# Reading a nanobody interface on a DUF6429 protein

A lysine on one helix stands out in this binding site, with several nanobody side chains gathered around it. It belongs to the target, a bacterial DUF6429 domain-containing protein, of which the sequence here may be a single domain. All structures and changes in binding come from computer prediction, and none is measured at the bench.

Target sequence: MQKDKINMLTLLLLYLNSWEEKGYFEPVRRAWKGHDFDTLNKLEEEGLITQSKTAKSLFLTEKGIEVAKGLESLLNNLKVE

Starting nanobody: QVQLQESGGGLVQAGGSLRLSCKASGITVSRTINTWYRQAPGKERELVALILKSGFILTVDSVKGRFTISRDNVQNTVYLEMNNLKPEDTAVYYCNAEPPKNLVEYWGQGTQVTVSS

In silico complex, binder last:
Amino acid sequence: MQKDKINMLTLLLLYLNSWEEKGYFEPVRRAWKGHDFDTLNKLEEEGLITQSKTAKSLFLTEKGIEVAKGLESLLNNLKVE
Amino acid sequence: QVQLQESGGGLVQAGGSLRLSCKASGITVSRTINTWYRQAPGKERELVALILKSGFILTVDSVKGRFTISRDNVQNTVYLEMNNLKPEDTAVYYCNAEPPKNLVEYWGQGTQVTVSS
Repeated sequence: MQKDKINMLTLLLLYLNSWEEKGYFEPVRRAWKGHDFDTLNKLEEEGLITQSKTAKSLFLTEKGIEVAKGLESLLNNLKVE
Repeated sequence: QVQLQESGGGLVQAGGSLRLSCKASGITVSRTINTWYRQAPGKERELVALILKSGFILTVDSVKGRFTISRDNVQNTVYLEMNNLKPEDTAVYYCNAEPPKNLVEYWGQGTQVTVSS
């Protein structure tokens, strides 16, 4: 289904635009929420991100980062020739 | 009480195949992210393959095309089919299940896979 591809591409975009914020125990990775609400809610249901209703940014979970890194490797194979 | 039990490991010659099983109890695998990790002696545990609650599958480049993760929701079991095995695949393989709503993850005991040249 094309929706799953959109969700995964959104996760990859979140990761690529994310920044590391130094935390109390370990750095956390955050990204801006400027994406479709239903897509972000689905990514959160999967356990890939964590949202706050009051913040303009979200956190990528450890699992979300693992998945995003795997998706990024596919992007590396898309070099223009 | 959640338990994950790996099985199906063993000794196999290079080029051979094995199918690992991870039988779950106390948790429904279709409601979790299911991941296979492996750890060779003296090395960090590494991701091999995962399957999301939605059914989306990610397989790392080093085993892509050779390993396939799947799950059977009736048997409540996660599988890792390993083909064209290489000596560098030698490791203890662990299954992992992570419910999306909390950061708790569950681990099996591991099953040894040894690939001889």

Numbering runs sequentially along each chain, without an antibody numbering scheme. The lysine is target K63. Nanobody T35 and Y37 hydrogen-bond to it, and I33 and E98 lie against it. Nearby, CDR2 meets a greasy patch formed by target M8, L48, V67 and L71, and hydrogen-bonds to target E45 and E46.

Every substitution is made in the nanobody, on the best design so far, which we call the working design.

## L52D/S54T

In CDR2, L52 rests on target M8 and L48, while the backbone of S54 hydrogen-bonds to target E46. If we introduce L52D/S54T, what we see is much looser predicted binding. The variant has no reliable placement, so its contacts cannot be read. A charged aspartate on a greasy patch is a plausible cause, though threonine may contribute.

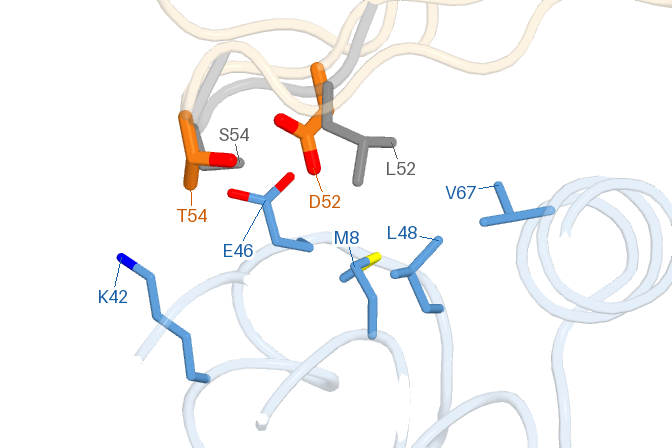
L52D/S54T laid onto the earlier pose near target M8, E46 and L48, with old side chains gray, new ones orange and target residues blue. Dashes in these pictures mark polar contacts in a single prediction; some don't hold up in repeat predictions, and the text doesn't count them.

## S54P/E98P

S54 bonds to target E46 through its backbone, and E98 in CDR3 lies against target K63. When S54P/E98P is modelled, the result is a large loss relative to the working design. No convincing complex forms. Proline has no backbone NH to donate and restricts the chain's shape, which could hurt at either position.

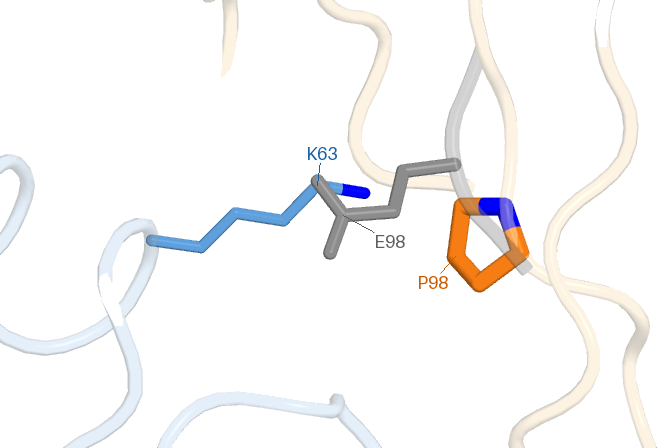
E98P beside target K63.

## S54Y/F56Y

Close to S54 and its bond with target E46, F56 covers target M8 and L71. Given S54Y/F56Y, predicted binding drops sharply. The docking is too uncertain to interpret. A ring may crowd position 54, or a hydroxyl at 56 may suit the nonpolar patch poorly.

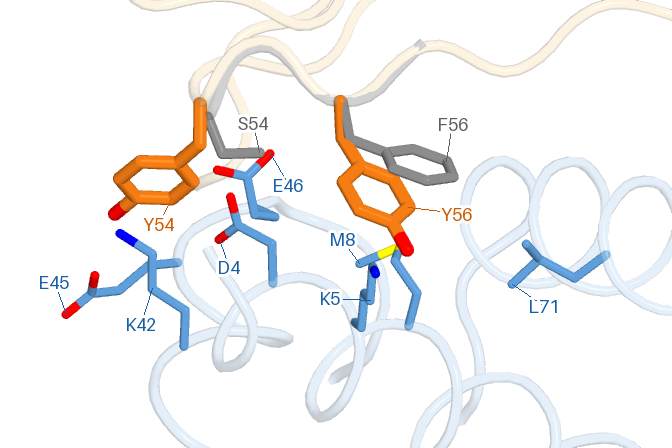
S54Y/F56Y laid onto the earlier pose near target M8, E46 and L71.

## E98L/L103Q

Both positions are in CDR3, where E98 touches target K63 and L103 has no consistent partner. It seems from the prediction that E98L/L103Q binds more strongly, and it becomes the working design.

L98 still lies against K63, while Q103 hydrogen-bonds to the backbone of target G47 and touches target T61. Losing an acid beside a lysine might seem costly, but E98 shows no salt bridge, and a lysine's long hydrocarbon stem can suit leucine. Either substitution could supply the gain.

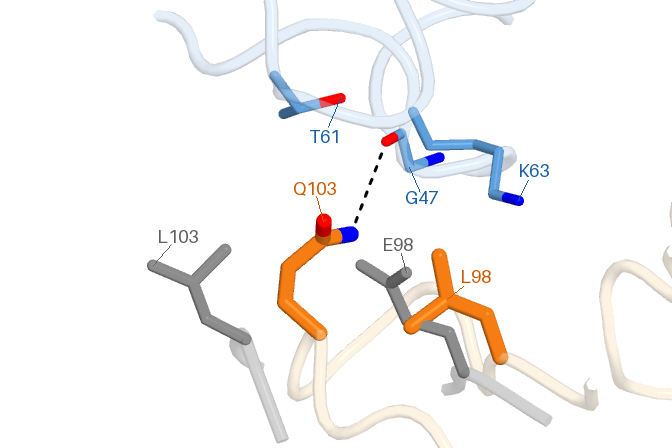
E98L/L103Q with target G47, T61 and K63.

## P99V/E105W

Also in CDR3, P99 makes no lasting target contact and E105 only grazes target K63. If we introduce P99V/E105W, we see tighter predicted binding, and both substitutions are carried forward.

W105 lies across target E62 and K63, whereas V99 remains without a regular partner. The broad indole ring probably helps by covering those side chains, although valine could be influencing the loop's shape.

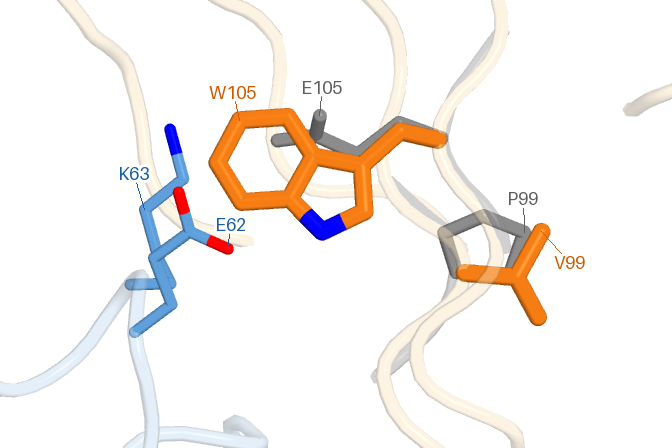
P99V/E105W with target E62 and K63.

## F56M/P100L

F56 sits on target M8 and L71, and P100 in CDR3 now leans on target E46. For F56M/P100L, the computed result is a steep loss of binding. No dependable pose emerges. Both replacements are hydrophobic, so the flat ring of phenylalanine or the rigidity of proline may matter beyond simple greasiness.

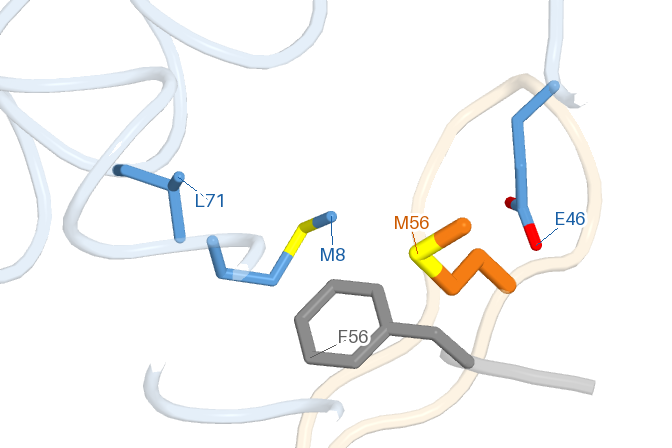
F56M near target M8, E46 and L71.

## S54D/L98F

S54 now bonds to target E46 through both backbone and side chain, and L98 touches target K63. Given S54D/L98F, expected binding falls a long way. The nanobody's position becomes uncertain. Aspartate would put a negative charge beside E46, making repulsion a reasonable suspect, though L98F is not tested separately.

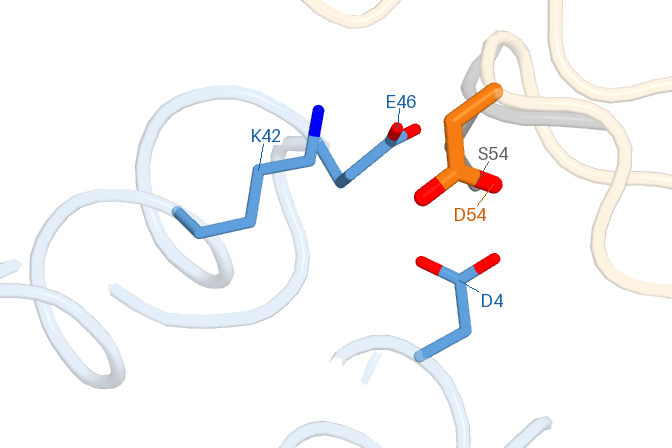
S54D near target D4, K42 and E46.

## I33V/L52S

I33 in CDR1 contacts target K63, and L52 covers target M8 and L48. It seems that I33V/L52S binds far less strongly than the working design in the model. There is no trustworthy complex to inspect. Valine removes just one carbon, whereas serine gives up most of a hydrophobic side chain, so L52S is the likelier cause.

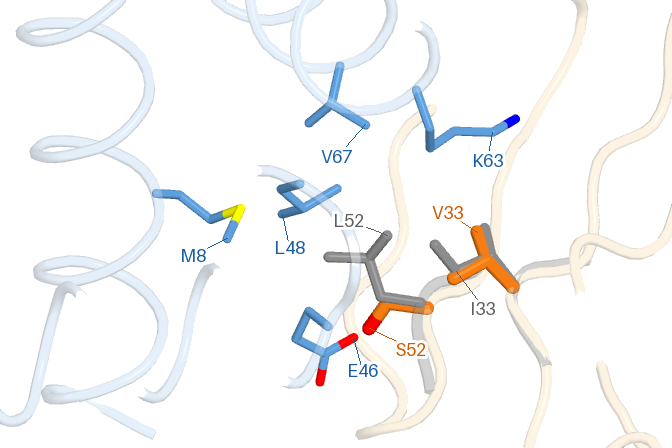
I33V/L52S laid onto the earlier pose near target M8, L48 and K63.

## L52R/L58G

L52 meets target M8 and L48, while L58, further along CDR2, lies over target G70. With L52R/L58G, we see much weaker predicted binding. The partners find no settled arrangement. Arginine brings length and charge to a nonpolar surface, and glycine removes the side chain that covers G70. Either could be damaging.

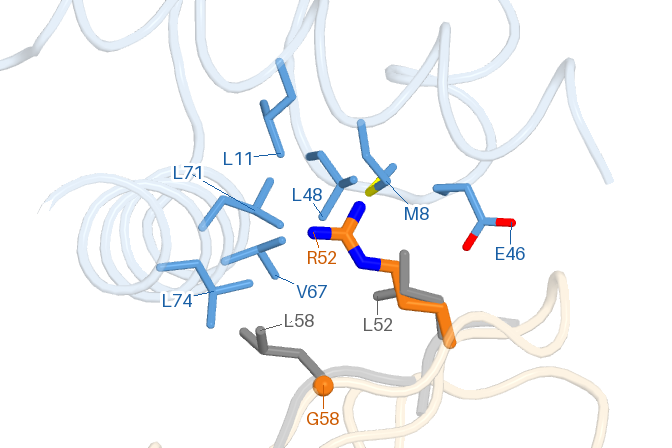
L52R/L58G laid onto the earlier pose near target M8, L48, V67 and L71.

## L52G/L58V

The same leucines change here, L52 on target M8 and L48, and L58 on target G70. Modelling L52G/L58V gives a large loss of binding. Again the placement is unreliable. Keeping some hydrophobic bulk at 58 is not enough, possibly because glycine leaves a gap at 52.

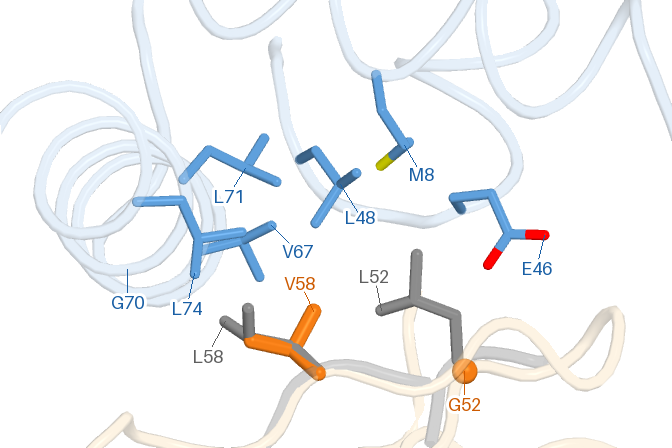
L52G/L58V laid onto the earlier pose near target M8, L48 and G70.

## S54P/W105E

S54 hydrogen-bonds to target E46, and W105 covers target E62 and K63. Given S54P/W105E, predicted binding drops heavily. No clear binding mode remains. Restoring glutamate probably forfeits the tryptophan's contacts, but earlier designs dock with E105, so proline disrupting the bonds to E46 is the stronger suspect.

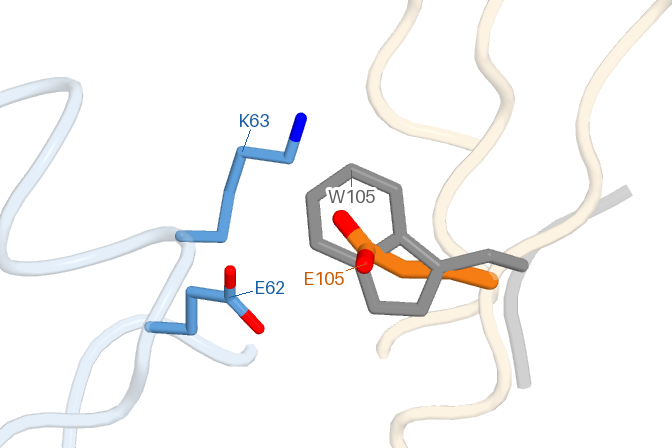
W105E beside target E62 and K63.

## R31N/I33V

In CDR1, R31 has no stable target contact and I33 touches target K63. R31N/I33V appears to bind more strongly in the prediction, and it becomes the working design.

V33 keeps the K63 contact, N31 has no regular partner, and nanobody K53 gains a contact against target E46. These small changes do not clearly explain the gain. Valine is evidently acceptable at 33, which further implicates L52S in the I33V/L52S result.

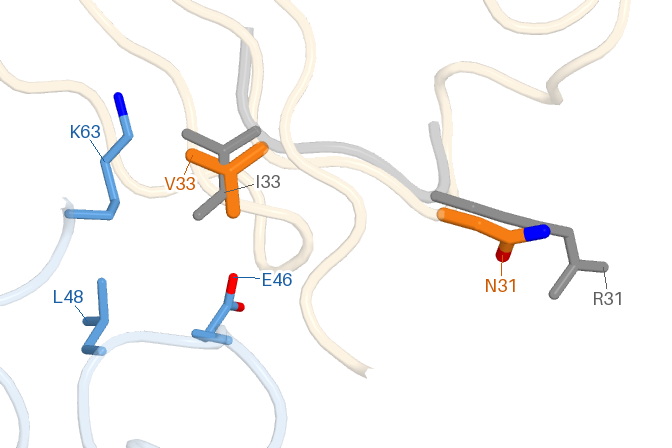
R31N/I33V with target E46, L48 and K63.

## L98R/Q103N

L98 lies against target K63, while Q103 bonds to the backbone of target G47 and touches target T61. If we introduce L98R/Q103N, we see far looser computed binding. The model cannot place the nanobody with confidence. Arginine may be repelled by K63, and the shorter asparagine may fall short of G47.

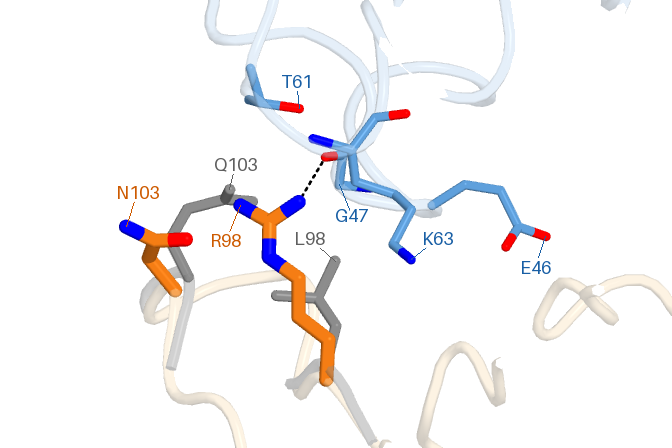
L98R/Q103N near target G47, T61 and K63.

## L52Y/S54H

L52 now touches target E46 as well as M8 and L48, and S54 hydrogen-bonds to that same glutamate. For L52Y/S54H, the predicted result is a major loss of binding. No credible pose is available. Two rings so close together may be more than this part of the interface can hold.

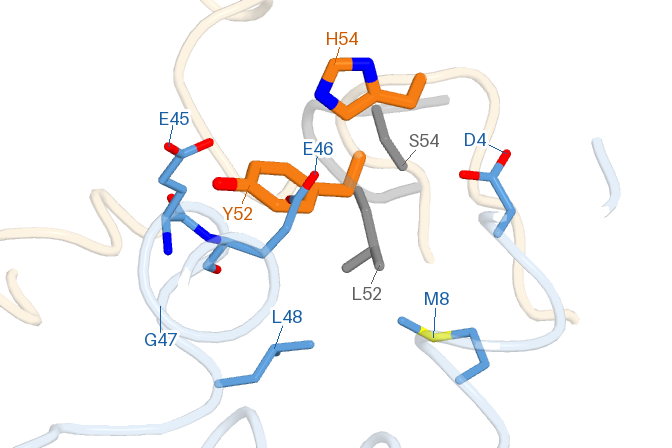
L52Y/S54H laid onto the earlier pose near target M8, E46 and L48.

## S54N/L98Y

S54 bonds to target E46 through backbone and side chain, and L98 contacts target K63. Given S54N/L98Y, predicted binding stays about level, so the working design is unchanged.

N54 keeps the backbone bond and rests against E46, without serine's side-chain bond. Y98 touches target K63 and G47 and hydrogen-bonds to the G47 backbone. Nanobody Q103 gives up G47 and T61 for a bond to target T50, and nanobody L52 loses target L48.

The gains and losses may simply cancel. Since a ring can fit at 98, aspartate looks more likely to be behind the S54D/L98F result.

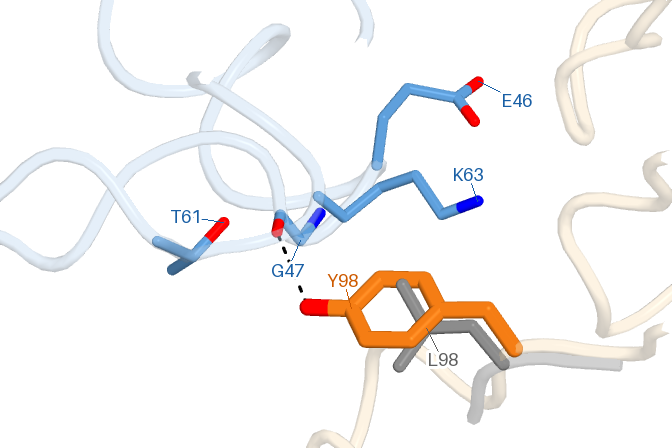
L98Y with target E46, G47, T61 and K63.

## L52Y/S54D

L52 sits among target M8, E46 and L48, with S54 bonded to E46 alongside. It seems that L52Y/S54D binds much less strongly in the model. Its contacts are too uncertain to read. Each substitution has already appeared in a low-ranking pair, and crowding at 52 or charge repulsion at 54 could explain this one.

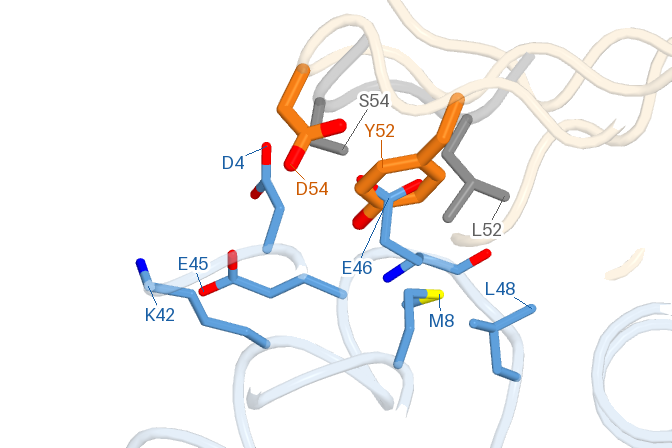
L52Y/S54D laid onto the earlier pose near target M8, E46 and L48.

## V33T/S54N

V33 touches target K63, and S54 hydrogen-bonds to target E46. With V33T/S54N, we see much looser predicted binding. No well-defined complex results. Threonine resembles valine in shape but swaps a methyl for a hydroxyl, perhaps spoiling a nonpolar contact. Asparagine is not cleared, however, because its earlier tolerance may depend on Y98.

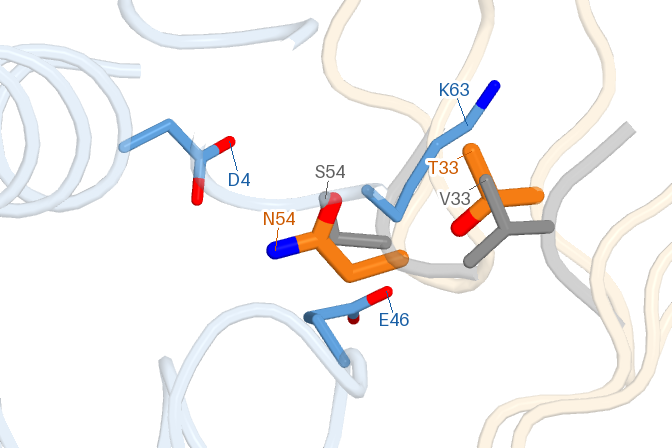
V33T/S54N near target D4, E46 and K63.

## L52N/L98P

L52 contacts target M8, E46 and L48, and L98 contacts target K63. When L52N/L98P is modelled, the result is a large loss of binding. The docking is once more unresolved. Asparagine is close to leucine in size but polar, and proline may distort CDR3, so neither can be singled out.

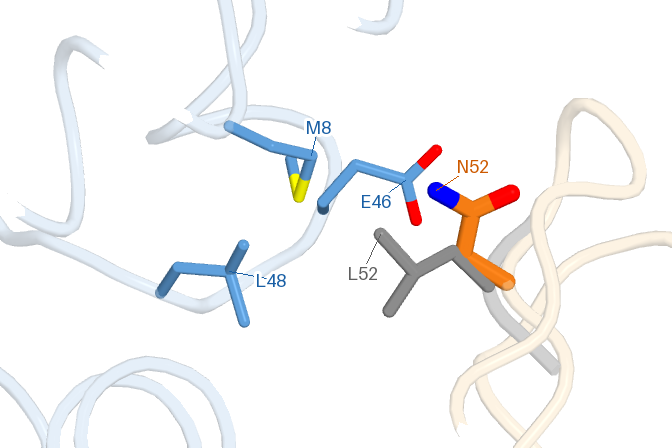
L52N laid onto the earlier pose near target M8, E46 and L48.

## The final design and the target's preferences

The best design overall carries R31N/I33V/E98L/P99V/L103Q/E105W. It has a confidently modelled interface and is predicted to bind far better than the starting nanobody.

Final nanobody: QVQLQESGGGLVQAGGSLRLSCKASGITVSNTVNTWYRQAPGKERELVALILKSGFILTVDSVKGRFTISRDNVQNTVYLEMNNLKPEDTAVYYCNALVPKNQVWYWGQGTQVTVSS

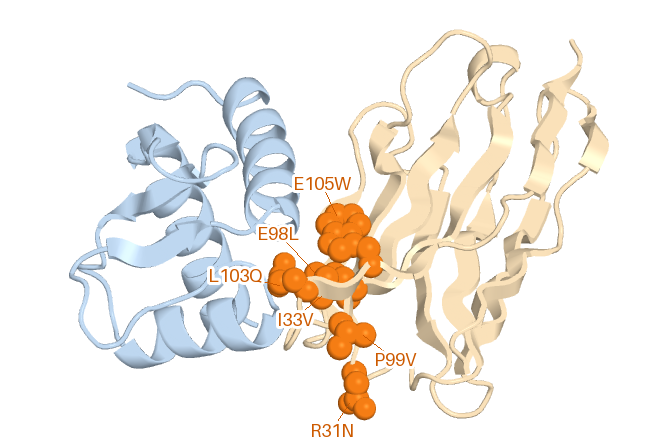
The whole final complex, with the target pale blue, the nanobody pale orange and side chains that differ from the start as orange spheres.

Around target K63, the predictions favor hydrogen bonds combined with nonpolar cover. Nanobody T35 and Y37 supply the bonds, with Y37 also reaching target E66, though neither is varied here. The cover comes from valine or isoleucine at 33, leucine at 98 and tryptophan at 105. Glutamine at 103 extends the interface to target G47 and T61, and tyrosine at 98 offers another route to G47 in the presence of N54.

Over the greasy patch, the predictions favor keeping CDR2 as it starts: L50 on target V67, L52 on M8 and L48, F56 on M8 and L71, and L58 on G70 and L74. At target E45 and E46, they favor retaining the hydrogen bonds of nanobody K53 and S54, with P100 alongside. Position 54 seems to need a small, uncharged polar residue, with serine best supported and asparagine tolerated in only one pairing.

Because every design changes two positions, the warnings about single residues remain inferences. The predictions argue most consistently against replacing L52, whether with a smaller, polar, charged or aromatic residue, and against proline, an acid or a ring at 54. They also disfavor proline at 98 and, on thinner evidence, arginine at 98 or threonine at 33, both beside target K63.